Q: The target is the Beta-lactamase hydrolase-like protein phosphatase-like domain-containing protein from Rhodobacterales.

Target sequence: MEIRRITPDYAVTPQIAPDDVPVIAEQGFRTVICNRPDAEIPTELSAQVIRAAVESAGLRFVENPVTHSTMTPERIAAQAAAMAEAPVLAYCASGTRSSVLWALMQAGRMKTDEILAATARGRL

Starting nanobody binder: QVQLVESGGGMVQPGGSLRLSCAASGFTSSISIESWVRRAPGKGPEWVSDINSVTGTTYYADSVKGRFTISRDNAKNTLYLQMNSLKPEDTALYYCVKLEFYYGGPIRSWGQGTQVTVSS

Folding the sequences together gives this model.
């Protein structure tokens, strides 16, 4: 599991497994977001399986699936709403879509140079 | 590769209006943040306005709020800046900037700039 911090309150990672959840909890994350559609995910790592592990560890789990073609205003707003219980760890296949959602949340709030610098820390 | 070409600049008296255009050509991404940035003589770049290409939400620097409007024509792949009630301090070289998100990472592109001169 490779956690890449974009800000102190928002980090991204590739696909996680149930066994990763104790480490996620130890690092102080309060919310885990699944940005990966179930159609892409092996059954043993489905959103339902990961949710069970995350919630058993006392953390909040949010499903907000996106593809590059389905990043909509509603999905951006849902990602932003999840920040209510930070720090947040968001995952997809590689962490890339989770990083892009964060960047799109910042329009009008942060200069593009600063957005690029933050996402570079997350290896976007 | 995206290429950005600004146009619509010129000389105008205070209180006048201009509309800037930025035509994008080549392969582009609809997942982007598009901006107008200006550079006045002897000064560094100053952010003017953003539009989020996904949400359509627009943002403005305080110095231009109520006078400038950013917009986009998706069919023409063209970004606009309507500038009303122009002031001498709006004199600058105006650039469009596009921050695009691809699977291979983000790419930021700049146009060549179009000159706006506001004087009596």
């Amino acid at each position: 599991m490779e956690i890449r911090r974009i800000t102190p309150d928002y980090a991204v990672t590739p696909q996680i497994a149930p066994d990763d959840v104790p480490v996620i909890a130890e690092q102080g994350f309060r919310t885990v977001i699944c940005n990966r559609p179930d159609a892409e995910i092996p059954t043993e790592l489905s959103a339902q399986v990961i949710r069970a592990a995350v919630e058993s560890a006392g953390l909040r789990f949010v499903e907000n699936p996106v593809t590059h073609s389905t990043m909509t205003p509603e999905r951006i707003a849902a990602q932003a709403a999840a920040m209510a219980e930070a720090p947040v760890l968001a995952y997809c296949a590689s962490g890339t879509r989770s990083s892009v959602l964060w960047a799109l949340m910042q329009a009008g709030r942060m200069k593009t140079d600063e957005i690029l610098a933050a996402t570079a820390r997350g290896r976007l | 590769q995206v290429q950005l070409v600004e146009s619509g600049g010129g000389m105008v008296q205070p209180g006048g209006s201009l509309r800037l255009s930025c035509a994008a050509s080549g392969f582009t991404s609809s997942i982007s943040i598009e901006s107008w940035v200006r550079r006045a003589p002897g000064k560094g770049p100053e952010w003017v306005s953003d539009i989020n290409s996904v949400t359509g939400t627009t943002y403005y620097a305080d110095s231009v709020k109520g006078r400038f409007t950013i917009s986009r024509d998706n069919a023409k792949n063209t970004l606009y800046l309507q500038m009303n009630s122009l002031k001498p301090e709006d004199t600058a070289l105006y650039y469009c900037v596009k921050l695009e998100f691809y699977y291979g990472g983000p790419i930021r592109s700049w146009g060549q700039g179009t000159q706006v001169t506001v004087s009596s």

A: The structures and the changes in binding discussed here are all computed predictions, with no measurement to confirm them.

Q: Numbering each chain sequentially, would N52S likely compromise the binder's hold on the target?

A: Unlikely; the predicted hold stays about the same. In CDR2, N52 hydrogen-bonds to the backbone of target L104 and rests against target A107, while serine only grazes A107. Binder Y59 also loses target A107, and binder W47 gains target D113. The hydrogen bond seems dispensable, but with no clear gain, the starting sequence remains the working design.

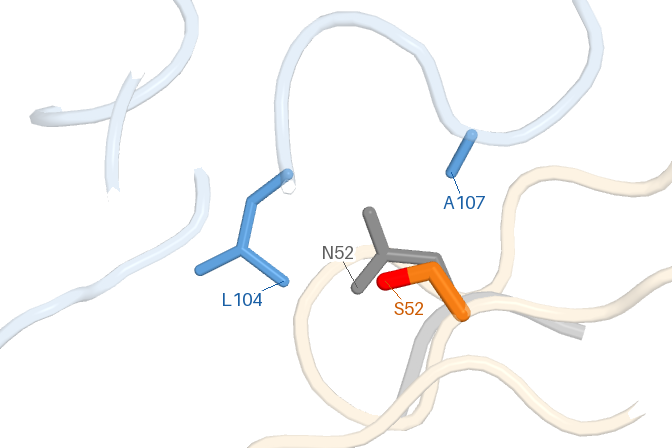
N52S beside target L104 and A107, with the old side chain in grey, the new one in orange and target residues in blue. These views use one predicted model apiece and draw its polar contacts as dashes; the description keeps to bonds found in a majority of the models.

Q: Verdict on I33M?

A: Strongly detrimental, by prediction. I33 in CDR1 lies against target A107, and with methionine the binder cannot be placed reliably on the target. Both side chains are hydrophobic, so shape may be what matters.

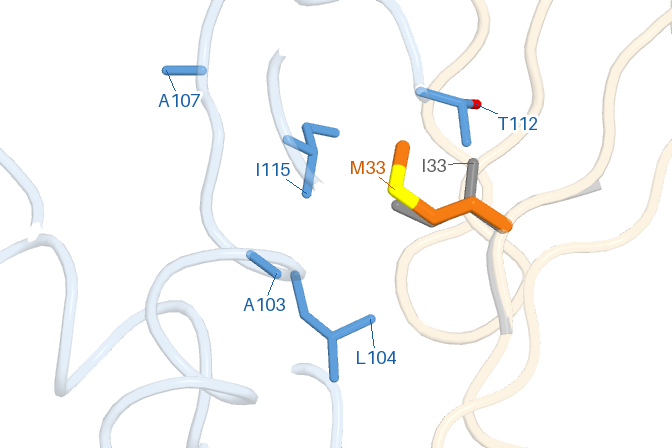
I33M among target A103, L104, A107, T112 and I115.

Q: If the binder carried T57A and Y103E, would its binding get stronger?

A: Yes, it is predicted to, and this mutant becomes the working design. In CDR3, Y103 only brushes target H68 and T96, whereas glutamate settles against H68. Position 57 in CDR2 makes no lasting contact either way, and binder I31 loses target M71. An acid can pair well with histidine, but neither mutation is tested alone.

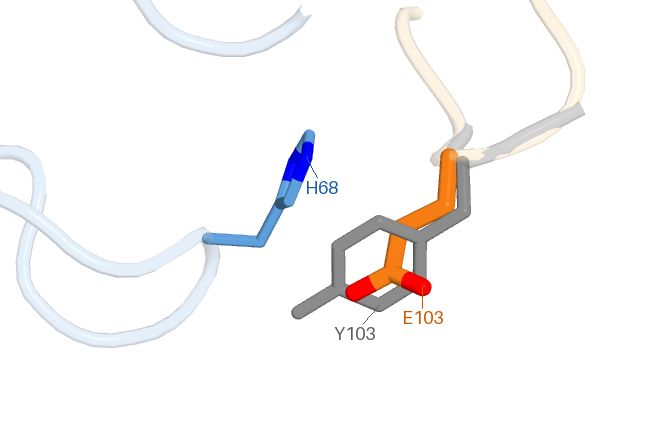
Y103E next to target H68.

Q: Is the combination of N52D, V54I, F101Y and E103D favourable or unfavourable for binding?

A: Very unfavourable in the prediction, with no dependable complex. In the working design, N52 bonds to the backbone of target L104, V54 meets target T72, I76 and L104, and E103 meets target H68. F101 in CDR3 sits among target V100, A103, L104 and L124. A tyrosine hydroxyl may suit that oily patch poorly, though any of these mutations could be responsible.

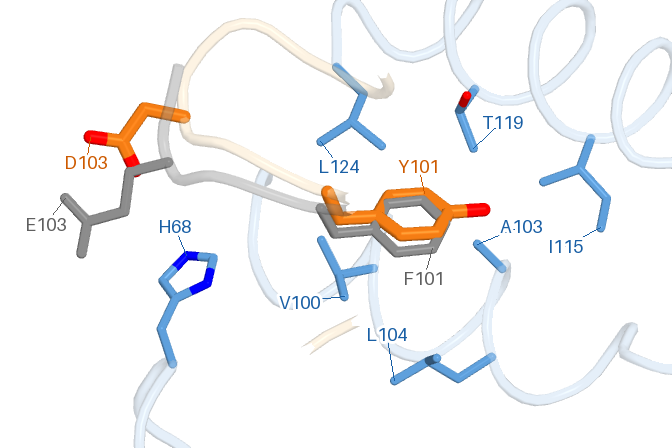
F101Y and E103D, overlaid on the earlier design's pose, with target residues including H68, V100, A103, L104 and L124.

Q: How do T55V and L99E affect recognition of the target?

A: Predicted recognition suffers badly, and no convincing bound arrangement emerges. T55 in CDR2 normally touches target P73 and I76, and L99 in CDR3 touches target T112, I115 and L116. Burying a charge against that largely hydrophobic helix is a plausible cause, although T55V may contribute.

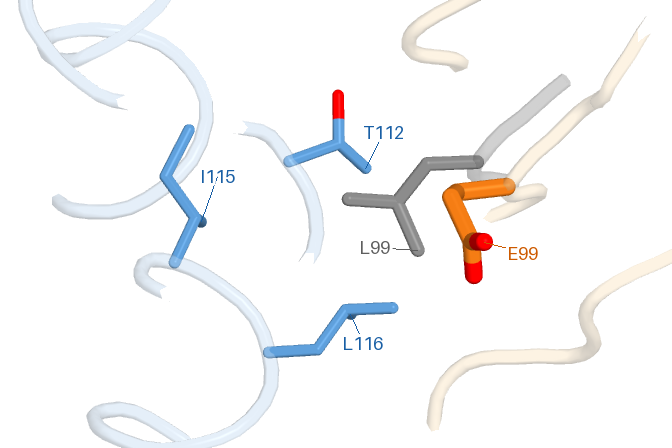
L99E facing target T112, I115 and L116.

Q: Does S35H favour binding or disfavour it?

A: It heavily disfavours modelled binding. S35 in CDR1 only just reaches target T112, and histidine leaves the binder's placement uncertain. There may be too little room for a ring.

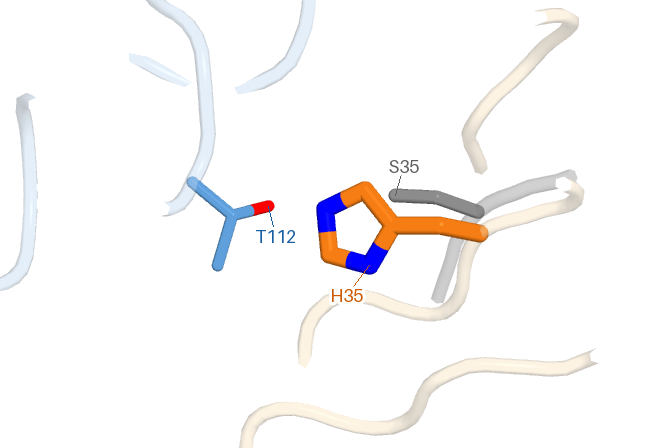
S35H near target T112.

Q: Would T55N with E103D likely compromise the binder's hold?

A: Yes, the hold is expected to weaken. N55 keeps target P73 but loses I76, perhaps for want of threonine's methyl group. The shorter D103 merely skims target H68 and T96. Binder R108 also loses a contact with target D113, while binder I31 regains target M71. Either mutation could account for the decline.

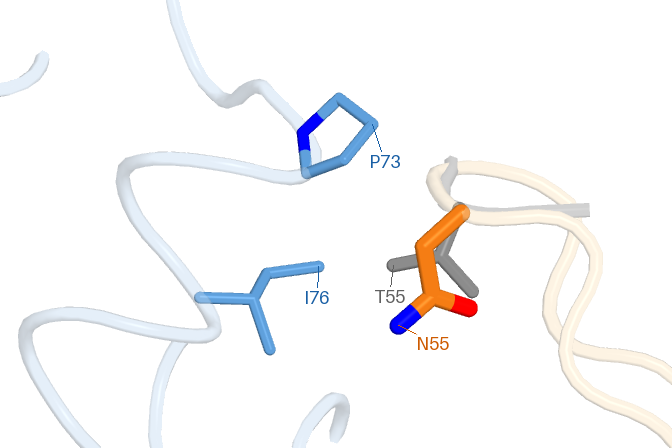
T55N alongside target P73 and I76.

Q: Verdict on Y59N?

A: It is predicted to be highly detrimental. Y59 in CDR2 covers A107 and G108 in a target loop, and the mutant finds no reliable fit. Such small residues leave the backbone accessible, and a broad ring probably covers it better than a short amide.

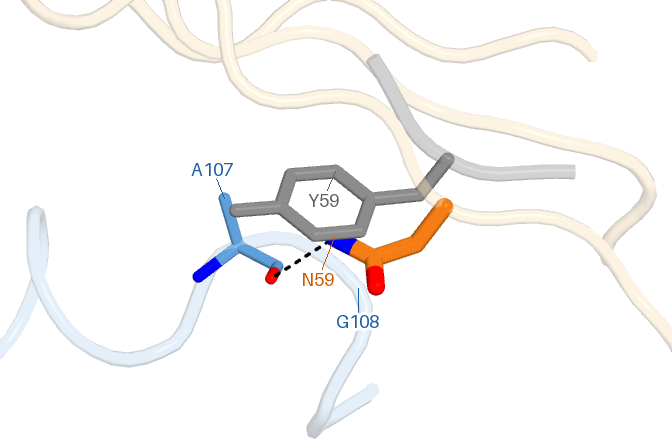
Y59N with target A107 and G108.

Q: If the binder carried S35Y and Y59T, would binding get stronger?

A: No, computed binding weakens sharply, and the complex is unresolved. The mutant adds bulk where serine brushes target T112 and removes the ring from target A107 and G108. That echoes the separate mutations at both positions.

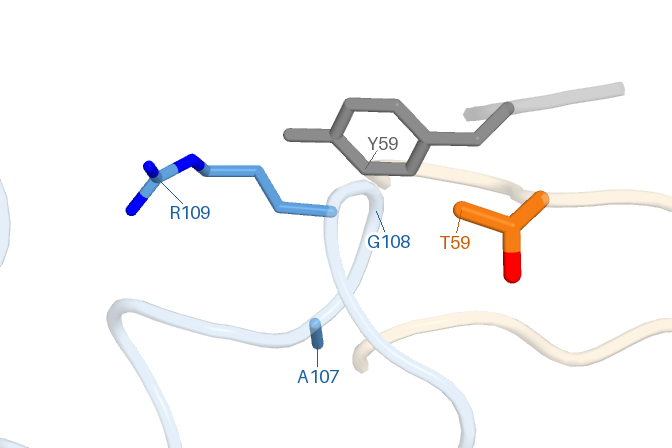
Y59T beside target A107, G108 and R109.

Q: Is Y102F favourable or unfavourable for binding?

A: Strongly favourable in the prediction, and it joins the working design. Y102 in CDR3 grazes target H68, while phenylalanine has no persistent partner. Elsewhere, binder I33 and R108 both gain contact with target T112. The effect may be indirect, since the contacts at binder position 102 do not explain it.

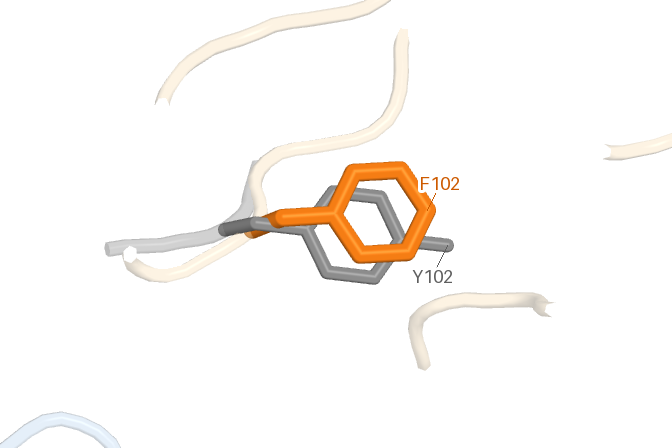
Y102F, with no target residue near enough to be drawn.

Q: What do I33V, N52D, L99V and F101Y together do to recognition?

A: Modelled recognition suffers greatly, leaving no trustworthy complex. The valines shorten I33, which touches target L104, A107 and T112, and L99, which touches target T112, I115 and L116. Aspartate cannot donate a hydrogen bond as N52 may to the backbone of target L104, and tyrosine adds polarity at the hydrophobic patch around target V100. Their individual costs cannot be separated.

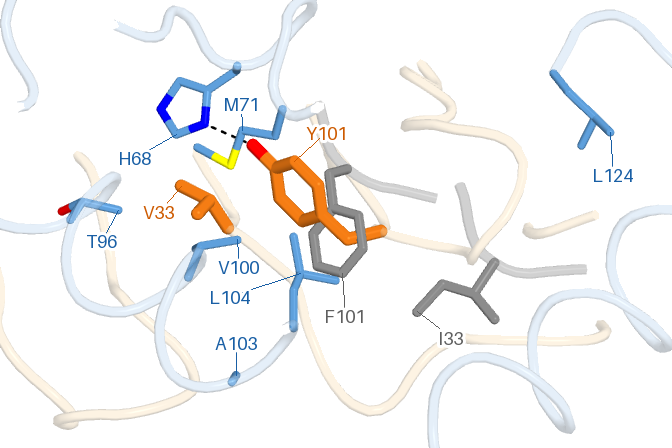
F101Y and I33V with target residues including H68, M71, V100, A103, L104 and L124.

Q: Does I33L favour binding or disfavour it?

A: It is predicted to disfavour binding strongly. Leucine trades target L104, A107 and T112 for I115. Binder D50 loses its hydrogen bond to the backbone of target G108, Y59 loses target A107, and T55 moves from target P73 to I76. New contacts from binder W47 to target D113 and binder V54 to target P73 apparently do not compensate.

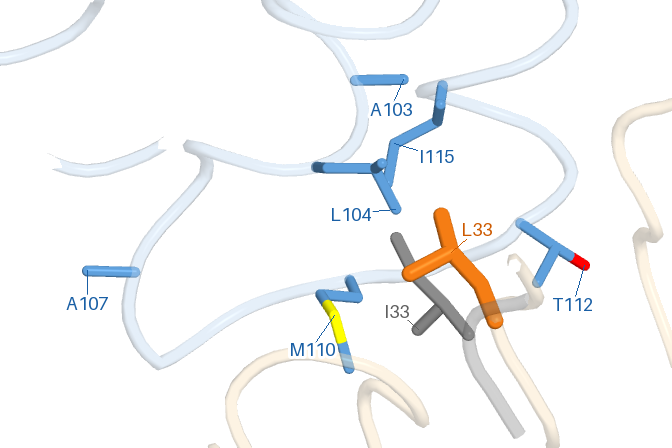
I33L amid target A103, L104, A107, M110, T112 and I115.

Q: Would I33Y with R108Q likely compromise the hold?

A: Yes, severely, according to the prediction, which yields no settled binding position. Tyrosine may crowd the space that I33 fills by target L104, A107 and T112. R108 in CDR3 hydrogen-bonds to target T112 and lies against target D113 and L116, and glutamine removes its positive charge beside that aspartate.

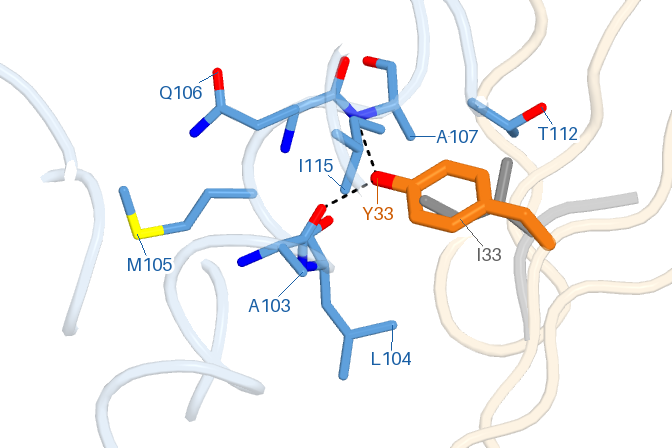
I33Y among target residues including L104, A107, T112 and I115.

Q: Verdict on I33L, N52S, L99T and G104D together?

A: Beneficial, by prediction, and all four enter the working design. L33 keeps target T112 and exchanges L104 and A107 for I115. S52 gives up the bond to target L104, T99 retains only target L116, and binder position 104 in CDR3 has no stable contact before or after.

Binder D50 switches its hydrogen bonding from target G108 to the backbone and side chain of target T112, and framework W47 gains target K111. Binder Y59 loses target A107, and F101 loses target L104. Since I33L alone is predicted to hurt, context matters. Smaller side chains at binder positions 52 and 99 may let leucine settle, but no single mutation can take the credit.

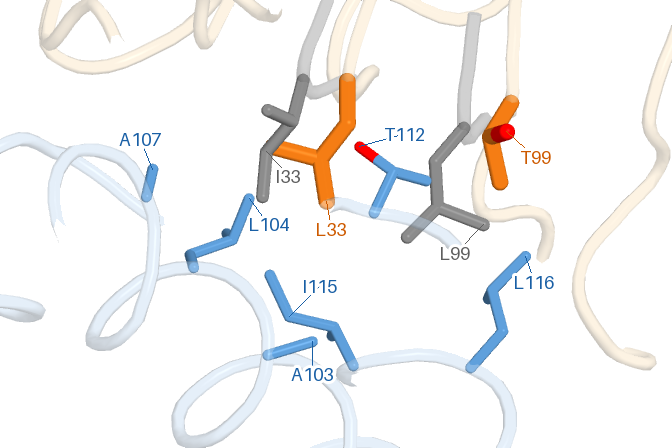
I33L and L99T with target A103, L104, A107, T112, I115 and L116.

Q: If the binder carried A57L and F102T, would binding get stronger?

A: No, predicted binding stays about level, so the working design stands. Alanine and leucine both rest on target A107. F102 brushes target H68, threonine brushes H68 and T96, and binder T99 gains target T112. Both mutated positions seem tolerant here.

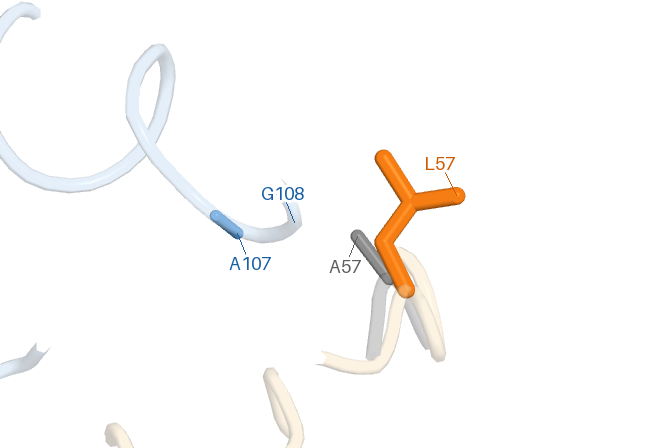
A57L next to target A107 and G108.

Q: Is I31W with D50S favourable or unfavourable?

A: Very unfavourable for computed binding, with no credible fit. I31 in CDR1 nestles among target H68, M71 and L104, where tryptophan may be too large. In CDR2, serine may be too short to reproduce D50's hydrogen bonds to target T112.

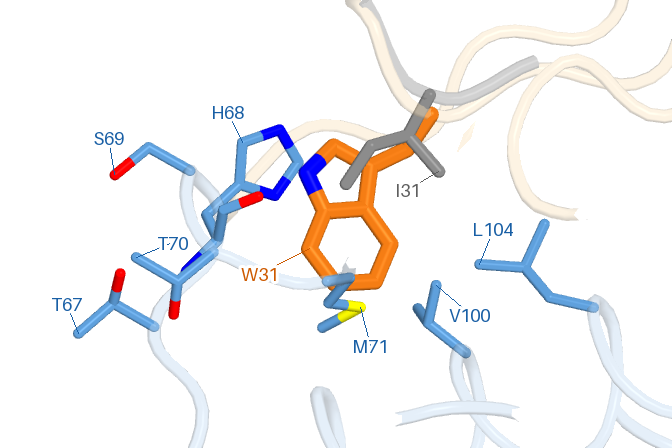
I31W, overlaid on the earlier design's pose, with target residues including H68, M71, V100 and L104.

Q: How does recognition respond to D50H and R108K?

A: It is expected to suffer greatly, and the binder's position becomes uncertain. Histidine replaces the carboxylate that bonds to target T112. Lysine keeps R108's charge, but may not match the geometry of its salt bridge to target D113 or its contact with target L116. Either change could be at fault.

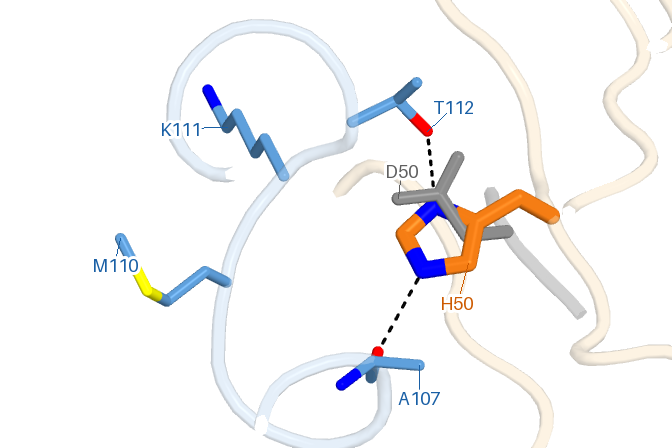
D50H near target A107, M110, K111 and T112.

Q: Does F102Y favour binding or disfavour it?

A: Neither, the prediction suggests, so F102 stays. Both rings skim target H68, and tyrosine also skims target T96. The large predicted advantage of phenylalanine in the earlier background does not reappear, and the contacts do not say why.

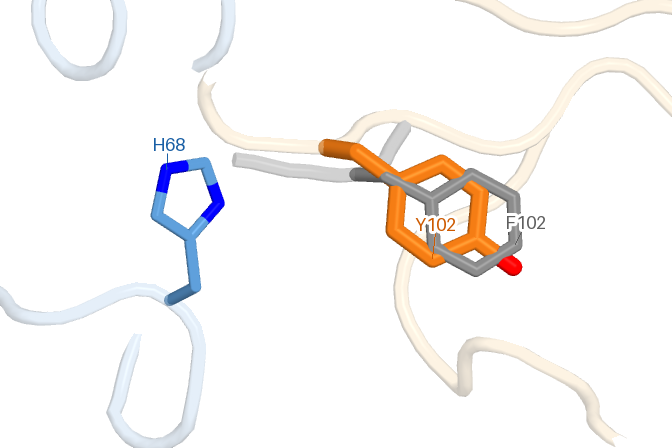
F102Y beside target H68.

Q: Which design comes out best overall?

A: The working design carrying I33L, N52S, T57A, L99T, Y102F, Y103E and G104D. It is predicted to bind far better than the start, and its interface is modelled with confidence.

Its sequence: QVQLVESGGGMVQPGGSLRLSCAASGFTSSISLESWVRRAPGKGPEWVSDISSVTGATYYADSVKGRFTISRDNAKNTLYLQMNSLKPEDTALYYCVKTEFFEDGPIRSWGQGTQVTVSS

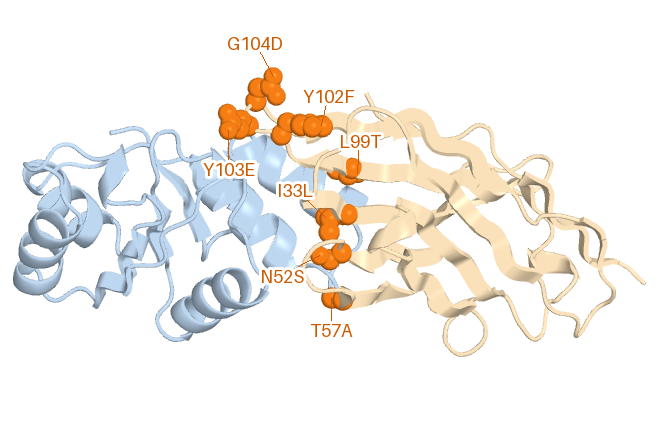
The whole final complex, with the target in pale blue, the binder in pale orange and side chains that differ from the start as orange spheres.

Q: What does this target want from a binder?

A: The predictions favour closely fitted hydrophobic side chains: binder F101 against target V100, A103, L116 and L124, I31 against target H68, M71 and L104, and V54, helped by T55, against target P73 and I76. They also favour an aromatic ring at binder position 59, along the target loop from G108 to K111. Binder position 33 suits a branched aliphatic residue, with leucine favoured only alongside its accompanying mutations.

The favoured polar contacts are binder D50 bonding to target T112, R108 forming a salt bridge with target D113, and E103 reaching target H68, although no mutant isolates these.

The predictions argue against bulk at binder position 35, methionine at 33 and losing the ring at 59. Less certainly, because they appear only in combinations, they discourage a charge at 99, a hydroxyl at 101, aspartate at 52 or 103, and large rings at 31 or 33.